# Side-chain swaps in a minibinder against a Rap1a immunity protein domain

The target was a Rap1a immunity protein domain-containing protein, of which the chain shown may be a single domain. The site was a largely helical surface of nonpolar side chains, interspersed with charged residues and bordered by loops. The binder was a 63-residue miniprotein that met it mainly through the first of two helices.

Target sequence: MQRNVPPSAAHAVTGLLMAAALSLASLAHAQTPAQTPAQTPAQPLSPTLSQAAPPVDPTFSAYSLAQTCKQKNDNVAQGQCVGAIRGIIHGYQYGVLFLGQRTALPANETQRVSLCLRNTQVSSIVDEFVADAAQVNEDSLRHTPAEVAVLGSVHMHHSCN

Starting binder sequence: MSSSRKRSRRRRKQRAMQEKFKNFFRDILKVILELLEKSGEVTASEVEEIYRSLVKAFGVDDQ

Modelled complex:
Amino acid sequence: MQRNVPPSAAHAVTGLLMAAALSLASLAHAQTPAQTPAQTPAQPLSPTLSQAAPPVDPTFSAYSLAQTCKQKNDNVAQGQCVGAIRGIIHGYQYGVLFLGQRTALPANETQRVSLCLRNTQVSSIVDEFVADAAQVNEDSLRHTPAEVAVLGSVHMHHSCN
Amino acid sequence: MSSSRKRSRRRRKQRAMQEKFKNFFRDILKVILELLEKSGEVTASEVEEIYRSLVKAFGVDDQ
């Protein structure tokens, strides 16, 4: 008996996220309710894509984070700064990991959006972000989400390409 | 020495830097969508619709 393991063997877990509901789920007919939606039909068609942009949270704008990171003599502010930046970067890295699993593309393709932080201290990332933010008009910083500015800064300095 | 020229040059540098964060973030989104299209997860027409929705959701649209 030949057992074949299809390359989509991860479809049991990752297929539940997004793309399994789009177009490819019907190929895994043995496991899915493809002919009849059981209880959870195909995911809603991305209702978030139709919404207006969320307002920038003034307590978590690029401006407020940069001001927090500048308070070098305030241990609470430094902890908030490092924690926010680490959290943003870790979330992004998990996103890239899931992208690689979902697309099954070679690693050199997903490296185009990967961060290369080997041997990079978080303090260097903080200093780069503060320096980059200092070059931007304050009003623009107040209207930029913190995560957009942090990922923009880190990608500019530490992309794998 | 004219301080007006210094202020004008400083404003141009600040405006160019203002777009840096947004440009890099938009470029990341474009690459992600290109990879999703290449893998067959989304169609070319869906790429445009998803991109517009994402830049709006993250507050990085040009309009």
């Amino acid at each position: 008996m030949q057992r074949n393991v299809p390359p989509s063997a991860a479809h049991a877990v990752t297929g539940l996220l997004m793309a399994a509901a789009l177009s490819l789920a019907s190929l895994a007919h043995a496991q899915t309710p493809a002919q009849t939606p059981a209880q959870t039909p195909a995911q809603p068609l991305s209702p978030t894509l139709s919404q207006a942009a969320p307002p920038v949270d003034p307590t978590f704008s690029a401006y407020s984070l940069a001001q927090t990171c500048k308070q070098k003599n305030d241990n609470v502010a430094q902890g908030q700064c490092v924690g926010a930046i680490r959290g943003i970067i870790h979330g992004y890295q998990y996103g890239v990991l899931f992208l690689g699993q979902r697309t099954a593309l070679p690693a050199n393709e997903t490296q185009r959006v990967s961060l290369c932080l080997r041997n990079t201290q978080v303090s260097s990332i903080v200093d780069e972000f503060v320096a980059d933010a200092a070059q931007v008009n304050e009003d623009s910083l107040r209207h930029t989400p913190a995560e957009v500015a942090v990922l923009g800064s880190v990608h500019m300095h530490h992309s794998c390409n | 020495m004219s301080s007006s020229r210094k202020r004008s040059r400083r404003r141009r540098k600040q405006r160019a830097m203002q777009e840096k964060f947004k440009n890099f973030f938009r470029d990341i989104l474009k690459v992600i969508l290109e990879l999703l299209e290449k893998s067959g997860e989304v169609t070319a027409s869906e790429v445009e619709e998803i991109y517009r929705s994402l830049v709006k959701a993250f507050g990085v649209d040009d309009q």

Binding was never measured; every structure and outcome here came from computation. Each round altered the working design, the best one so far, and was compared with it.

## The two helices and the tail

Round 1 combined K56W and V60T. Binder K56, in helix 2, had rested against target A53, and V60, in the tail, against target V148. The variant was a poorer predicted binder and could not be placed reliably on the target. Either the bulky tryptophan or the threonine hydroxyl near a nonpolar valine may have been responsible.

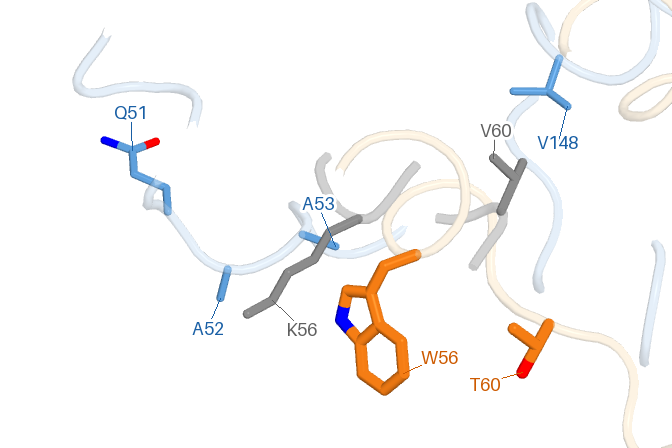
K56W and V60T overlaid on the earlier pose near target A53 and V148, with old side chains gray, new ones orange and target residues blue. Here and below, any dashes link polar atoms that lie close in one sampled model; only those that persist from model to model count as bonds in the text.

Round 2 made R12A and I28F in helix 1. R12 had no consistent partner, whereas I28 lay against target Y92 and H155. This design was expected to be a weaker binder, and its position was uncertain. Crowding by the phenylalanine ring was plausible, although an effect of R12A could not be excluded.

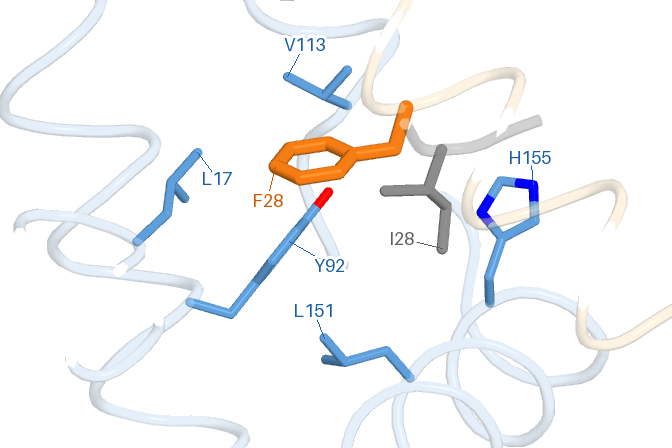
I28F among target L17, Y92, V113, L151 and H155.

Round 3 paired F21Y with K56L. F21 had nestled among target D132, A133, V136, A149 and S153, and K56 had touched target A53. The result was a poorer predicted binder with no dependable placement. The tyrosine hydroxyl may have fitted badly in the pocket, but the two swaps were not separated.

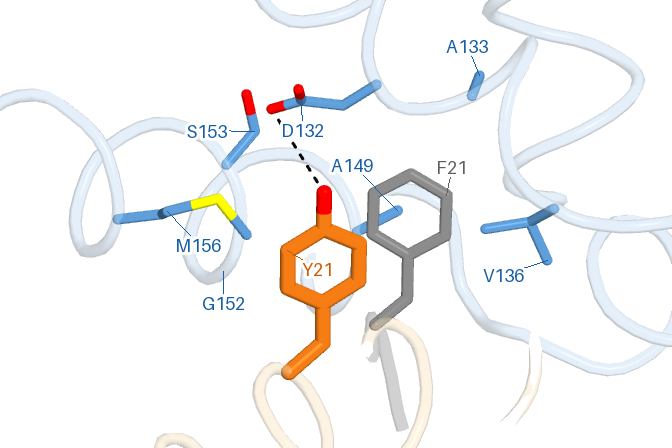
F21Y with target D132, A133, V136, A149 and S153.

Round 4 tested L36A, at a helix 1 leucine that had leaned on target L99. A weaker binder was expected, and the model settled on no clear arrangement. Alanine was probably too short to maintain the hydrophobic contact between the leucines.

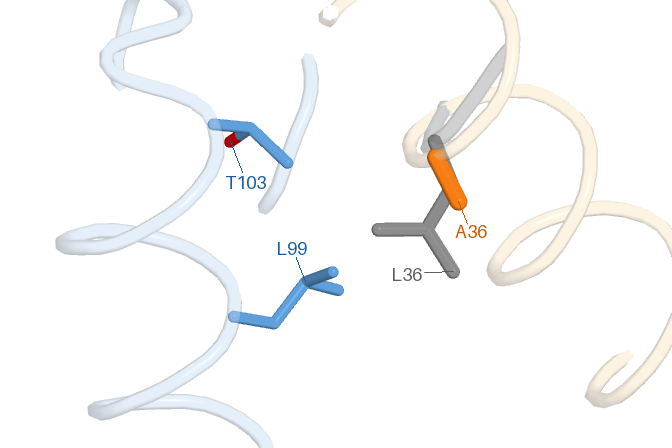
L36A superimposed on the earlier pose beside target L99 and T103.

Round 5 introduced G59V in the tail, where glycine had only grazed target A53. The swap gave a poorer predicted binder whose docking was unresolved. A side chain branched next to the backbone may have restricted the shape of this loop.

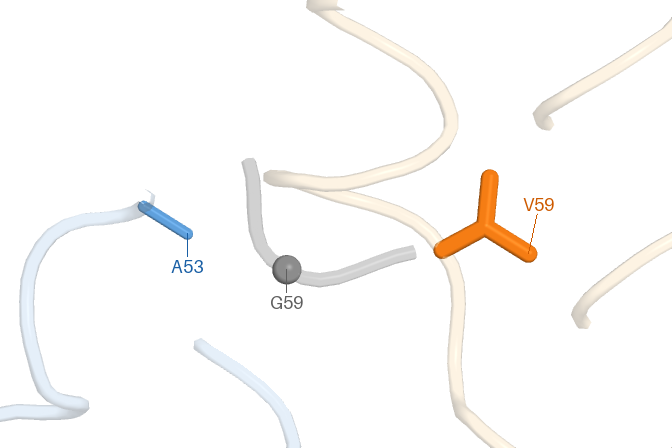
G59V near target A53, overlaid on the earlier pose.

## Helix 1 along the target's helical face

Round 6 made M17H. The methionine had lain across target Q135, V136 and M156. The variant was a better predicted binder and became the working design. H17 itself only brushed Q135 and V136, but binder Q18 exchanged its packing against target S140 for hydrogen bonds to S140 and N137. The benefit may therefore have been indirect, with the helix settling where its neighboring glutamine found polar partners.

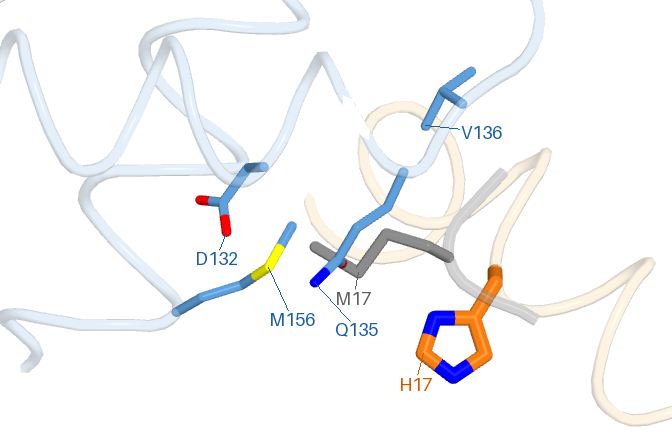
M17H beside target D132, Q135, V136 and M156.

Round 7 combined F21Y with L36S. F21 occupied its pocket, now also touching target M156, and L36 met target L99. The pair was expected to make a much weaker binder, and no reliable complex emerged. Both swaps brought a hydroxyl to a largely nonpolar contact, and either could have been costly.

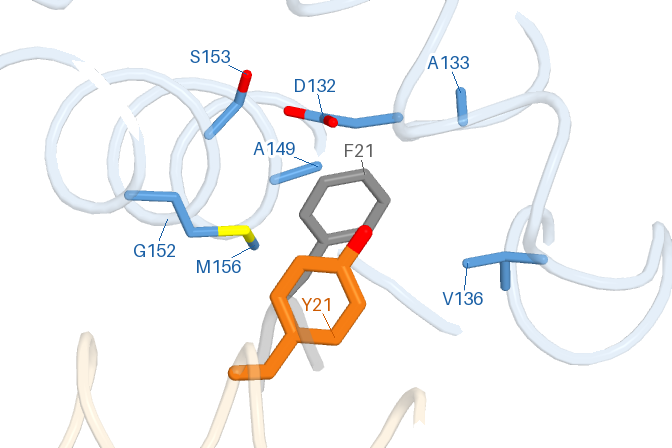
F21Y overlaid on the earlier pose among target A133, V136, A149, S153 and M156.

Round 8 tried L35V, at a leucine that had contacted target L105 and E109. This was a far poorer predicted binder, with an uncertain position on the target. Valine has less reach than leucine and favors helices less, so packing or helix stability may have suffered.

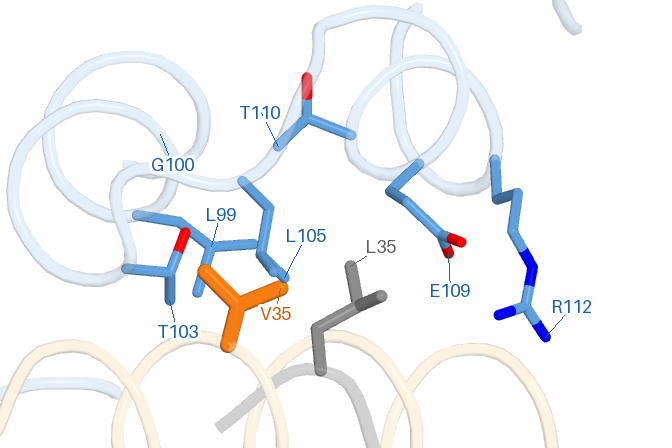
L35V on the earlier pose, near target L99, T103, L105 and E109.

In round 9 the swap was K22Y. The lysine had hydrogen-bonded to the backbone of target H143 and rested against T144. A much weaker binder was expected, and its placement was unclear. A rigid aromatic ring perhaps could not follow this target loop as the flexible lysine had.

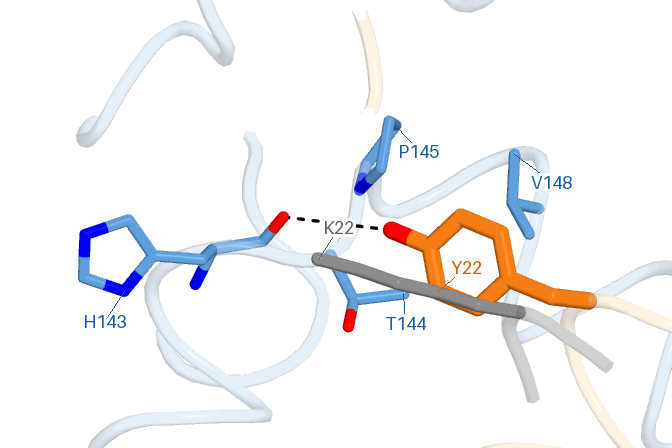
K22Y next to target H143, T144, P145 and V148.

Round 10 tested F21W alone, in the pocket that included target A133, V136 and A149. The design was a far poorer predicted binder and lacked a trustworthy pose. Taken with the tyrosine variants, this suggested a pocket suited to phenylalanine, with little tolerance for a larger, more polar ring.

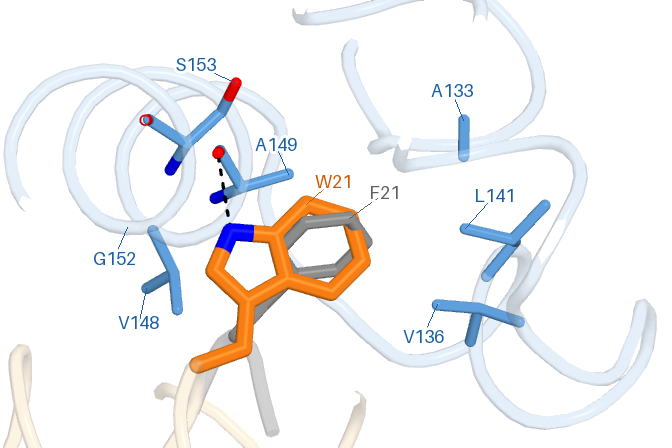
F21W among target A133, V136, L141, A149 and S153.

Round 11 brought together F25Q and L36N. F25 had covered target V148 and L151, and L36 had met target L99. The variant was expected to be a much weaker binder and could not be docked with confidence. Polar amides were probably poor partners for these hydrocarbon side chains, though neither swap was isolated.

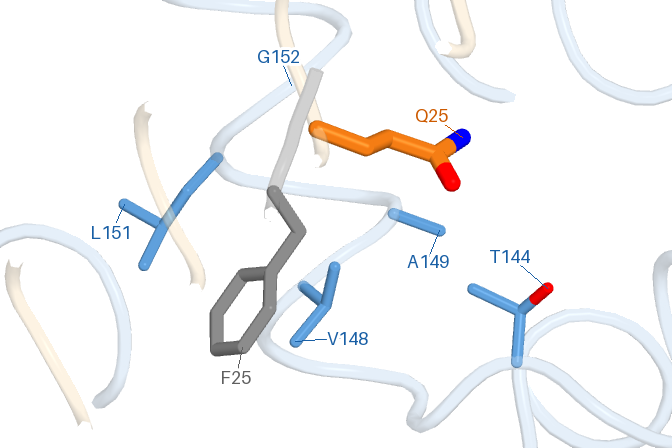
F25Q facing target T144, V148, A149, L151 and G152.

Round 12 made F24L, where the ring had lain on target M156. The outcome was a far poorer predicted binder with no well-defined placement. Leucine kept the position hydrophobic, so nonpolar character alone seemed insufficient; the contacts offered no fuller explanation.

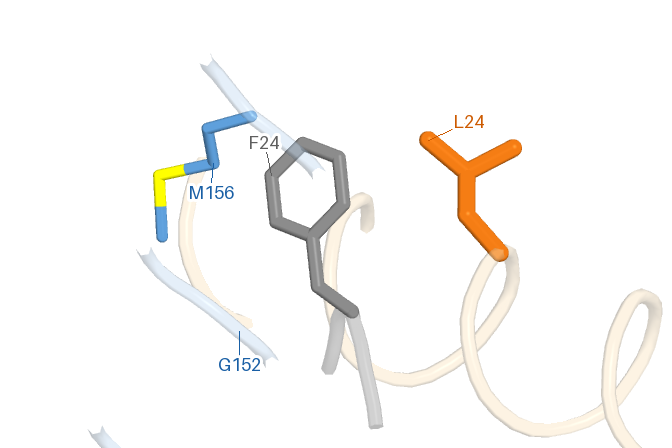
F24L superimposed on the earlier pose near target G152 and M156.

## Helix 1 and the tail around target V136, V148 and M156

Round 13 paired K20L with G59H. K20 had formed a salt bridge and a backbone hydrogen bond with target D132, hydrogen-bonded to Q135, and touched V136 and M156. G59 had only skimmed target H143 and P145. The design was expected to be a stronger binder, and both swaps were carried forward.

L20 kept the contacts with V136 and M156, while H59 hydrogen-bonded to the backbone of target P54 and lay against P55, V56 and P145. Binder F21 gained target F129 and left M156, and binder K22 lost its hydrogen bond. Leucine may have suited the nonpolar patch, and histidine may have anchored the tail with a flat, polar ring that valine lacked. Credit could not be assigned to either alone.

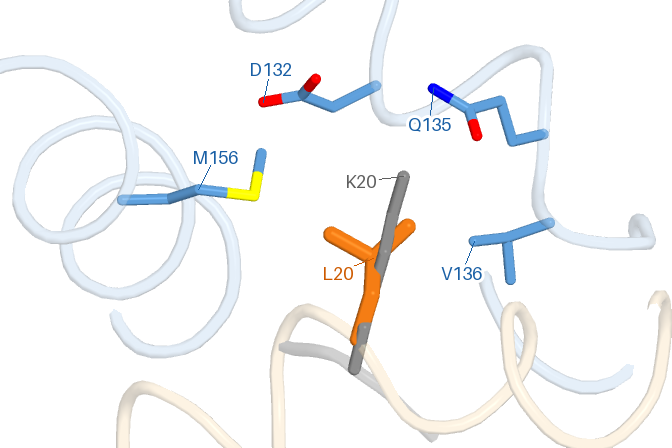
K20L beside target D132, Q135, V136 and M156.

Round 14 made Q18R and I28V. Q18 had touched target V136 and hydrogen-bonded to N137 and S140, and I28 had rested on target Y92 and H155. The variant was a poorer predicted binder. V28 retained both partners, but R18 merely lay against N137. The lost hydrogen bonds were the likelier cause, since a glutamine side chain can both donate and accept them, although the smaller valine may have contributed.

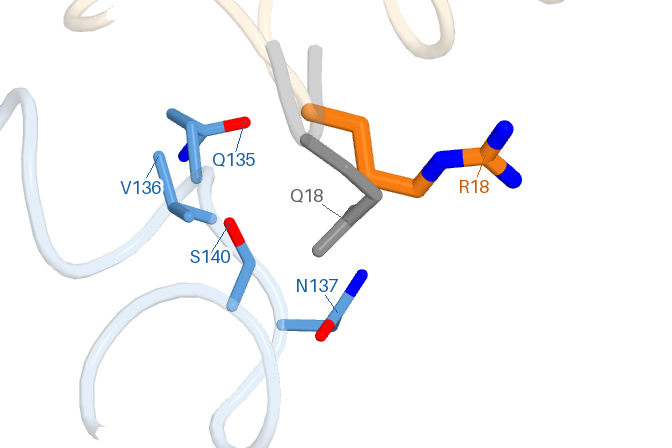
Q18R with target Q135, V136, N137 and S140.

Round 15 tested F24G, at the ring that had covered target G152 and M156. A stronger binder was expected, and the swap was kept. G24 made only slight contact with G152 and H155. However, binder D27 gained a hydrogen bond to target H155, I28 reached target L151, and L20 reached target D132, while Q18 lost its bond to S140.

Removing the side chain may have let the helix sit closer. Leucine would have offered neither that clearance nor the flat face of phenylalanine, although it had been tested in an earlier working design.

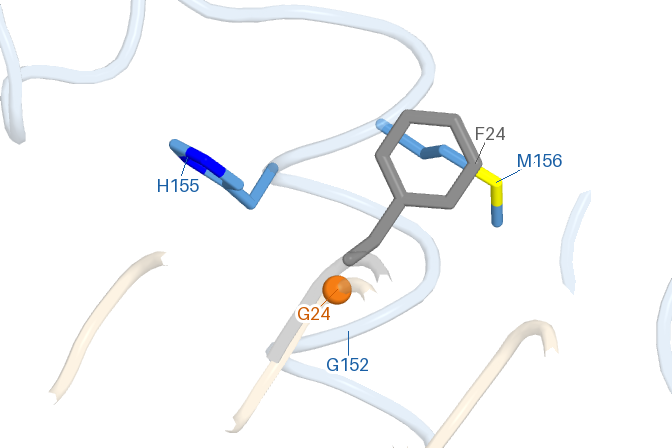
F24G opposite target G152, H155 and M156.

Round 16 introduced F58E in helix 2, where the phenylalanine had pressed on target V148. This gave a far poorer predicted binder that could not be positioned reliably. Glutamate probably sacrificed hydrophobic packing, and its charge may have been repelled by nearby target E147.

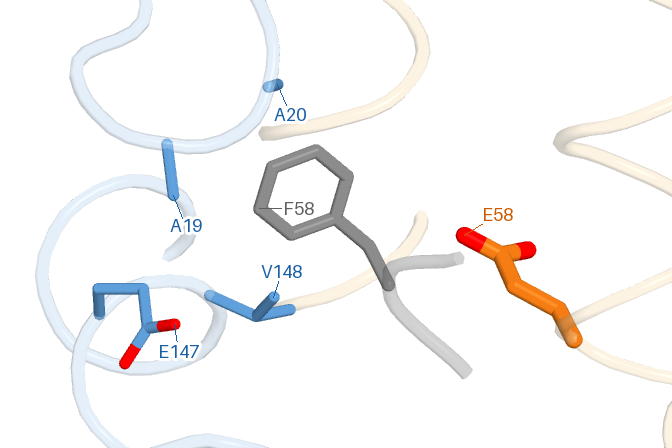
F58E overlaid on the earlier pose near target A19, A20, E147 and V148.

## The complete interface

The best design came from round 15 and carried M17H, K20L, F24G and G59H. It was a far better predicted binder than the starting design, and its interface was modelled with confidence.

Final binder sequence: MSSSRKRSRRRRKQRAHQELFKNGFRDILKVILELLEKSGEVTASEVEEIYRSLVKAFHVDDQ

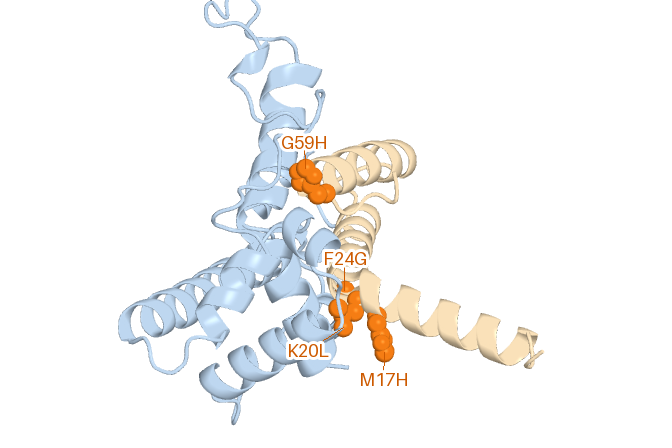
The final complex, with the target pale blue, the binder pale orange and side chains that differ from the start shown as orange spheres.

The predictions favored a hydrophobic stripe along binder helix 1: phenylalanine at 21 in the pocket around target A133, V136 and A149, and full-length leucines at 35 and 36 against target L105 and L99. Binder F58 covered target V148 from helix 2. F25, I28 and L20 extended the nonpolar surface, though they were changed only in pairs. Opposite target G152, glycine was preferred at binder position 24.

Around this core, the models favored hydrogen-bonding side chains: binder H17 by target Q135, Q18 by N137, D27 by H155 and, with less direct evidence, H59 by the P54 backbone. Salt bridges from binder E34, K38 and E41 to target R112, E109 and R102 were present at the start and the end but went untested.

The predictions argued against a larger ring at binder position 21, tyrosine at 22, leucine at 24, shortened side chains at 35 and 36, a negative charge at 58 and valine at 59. Paired swaps also cautioned against polar groups in the hydrophobic stripe and arginine at 18.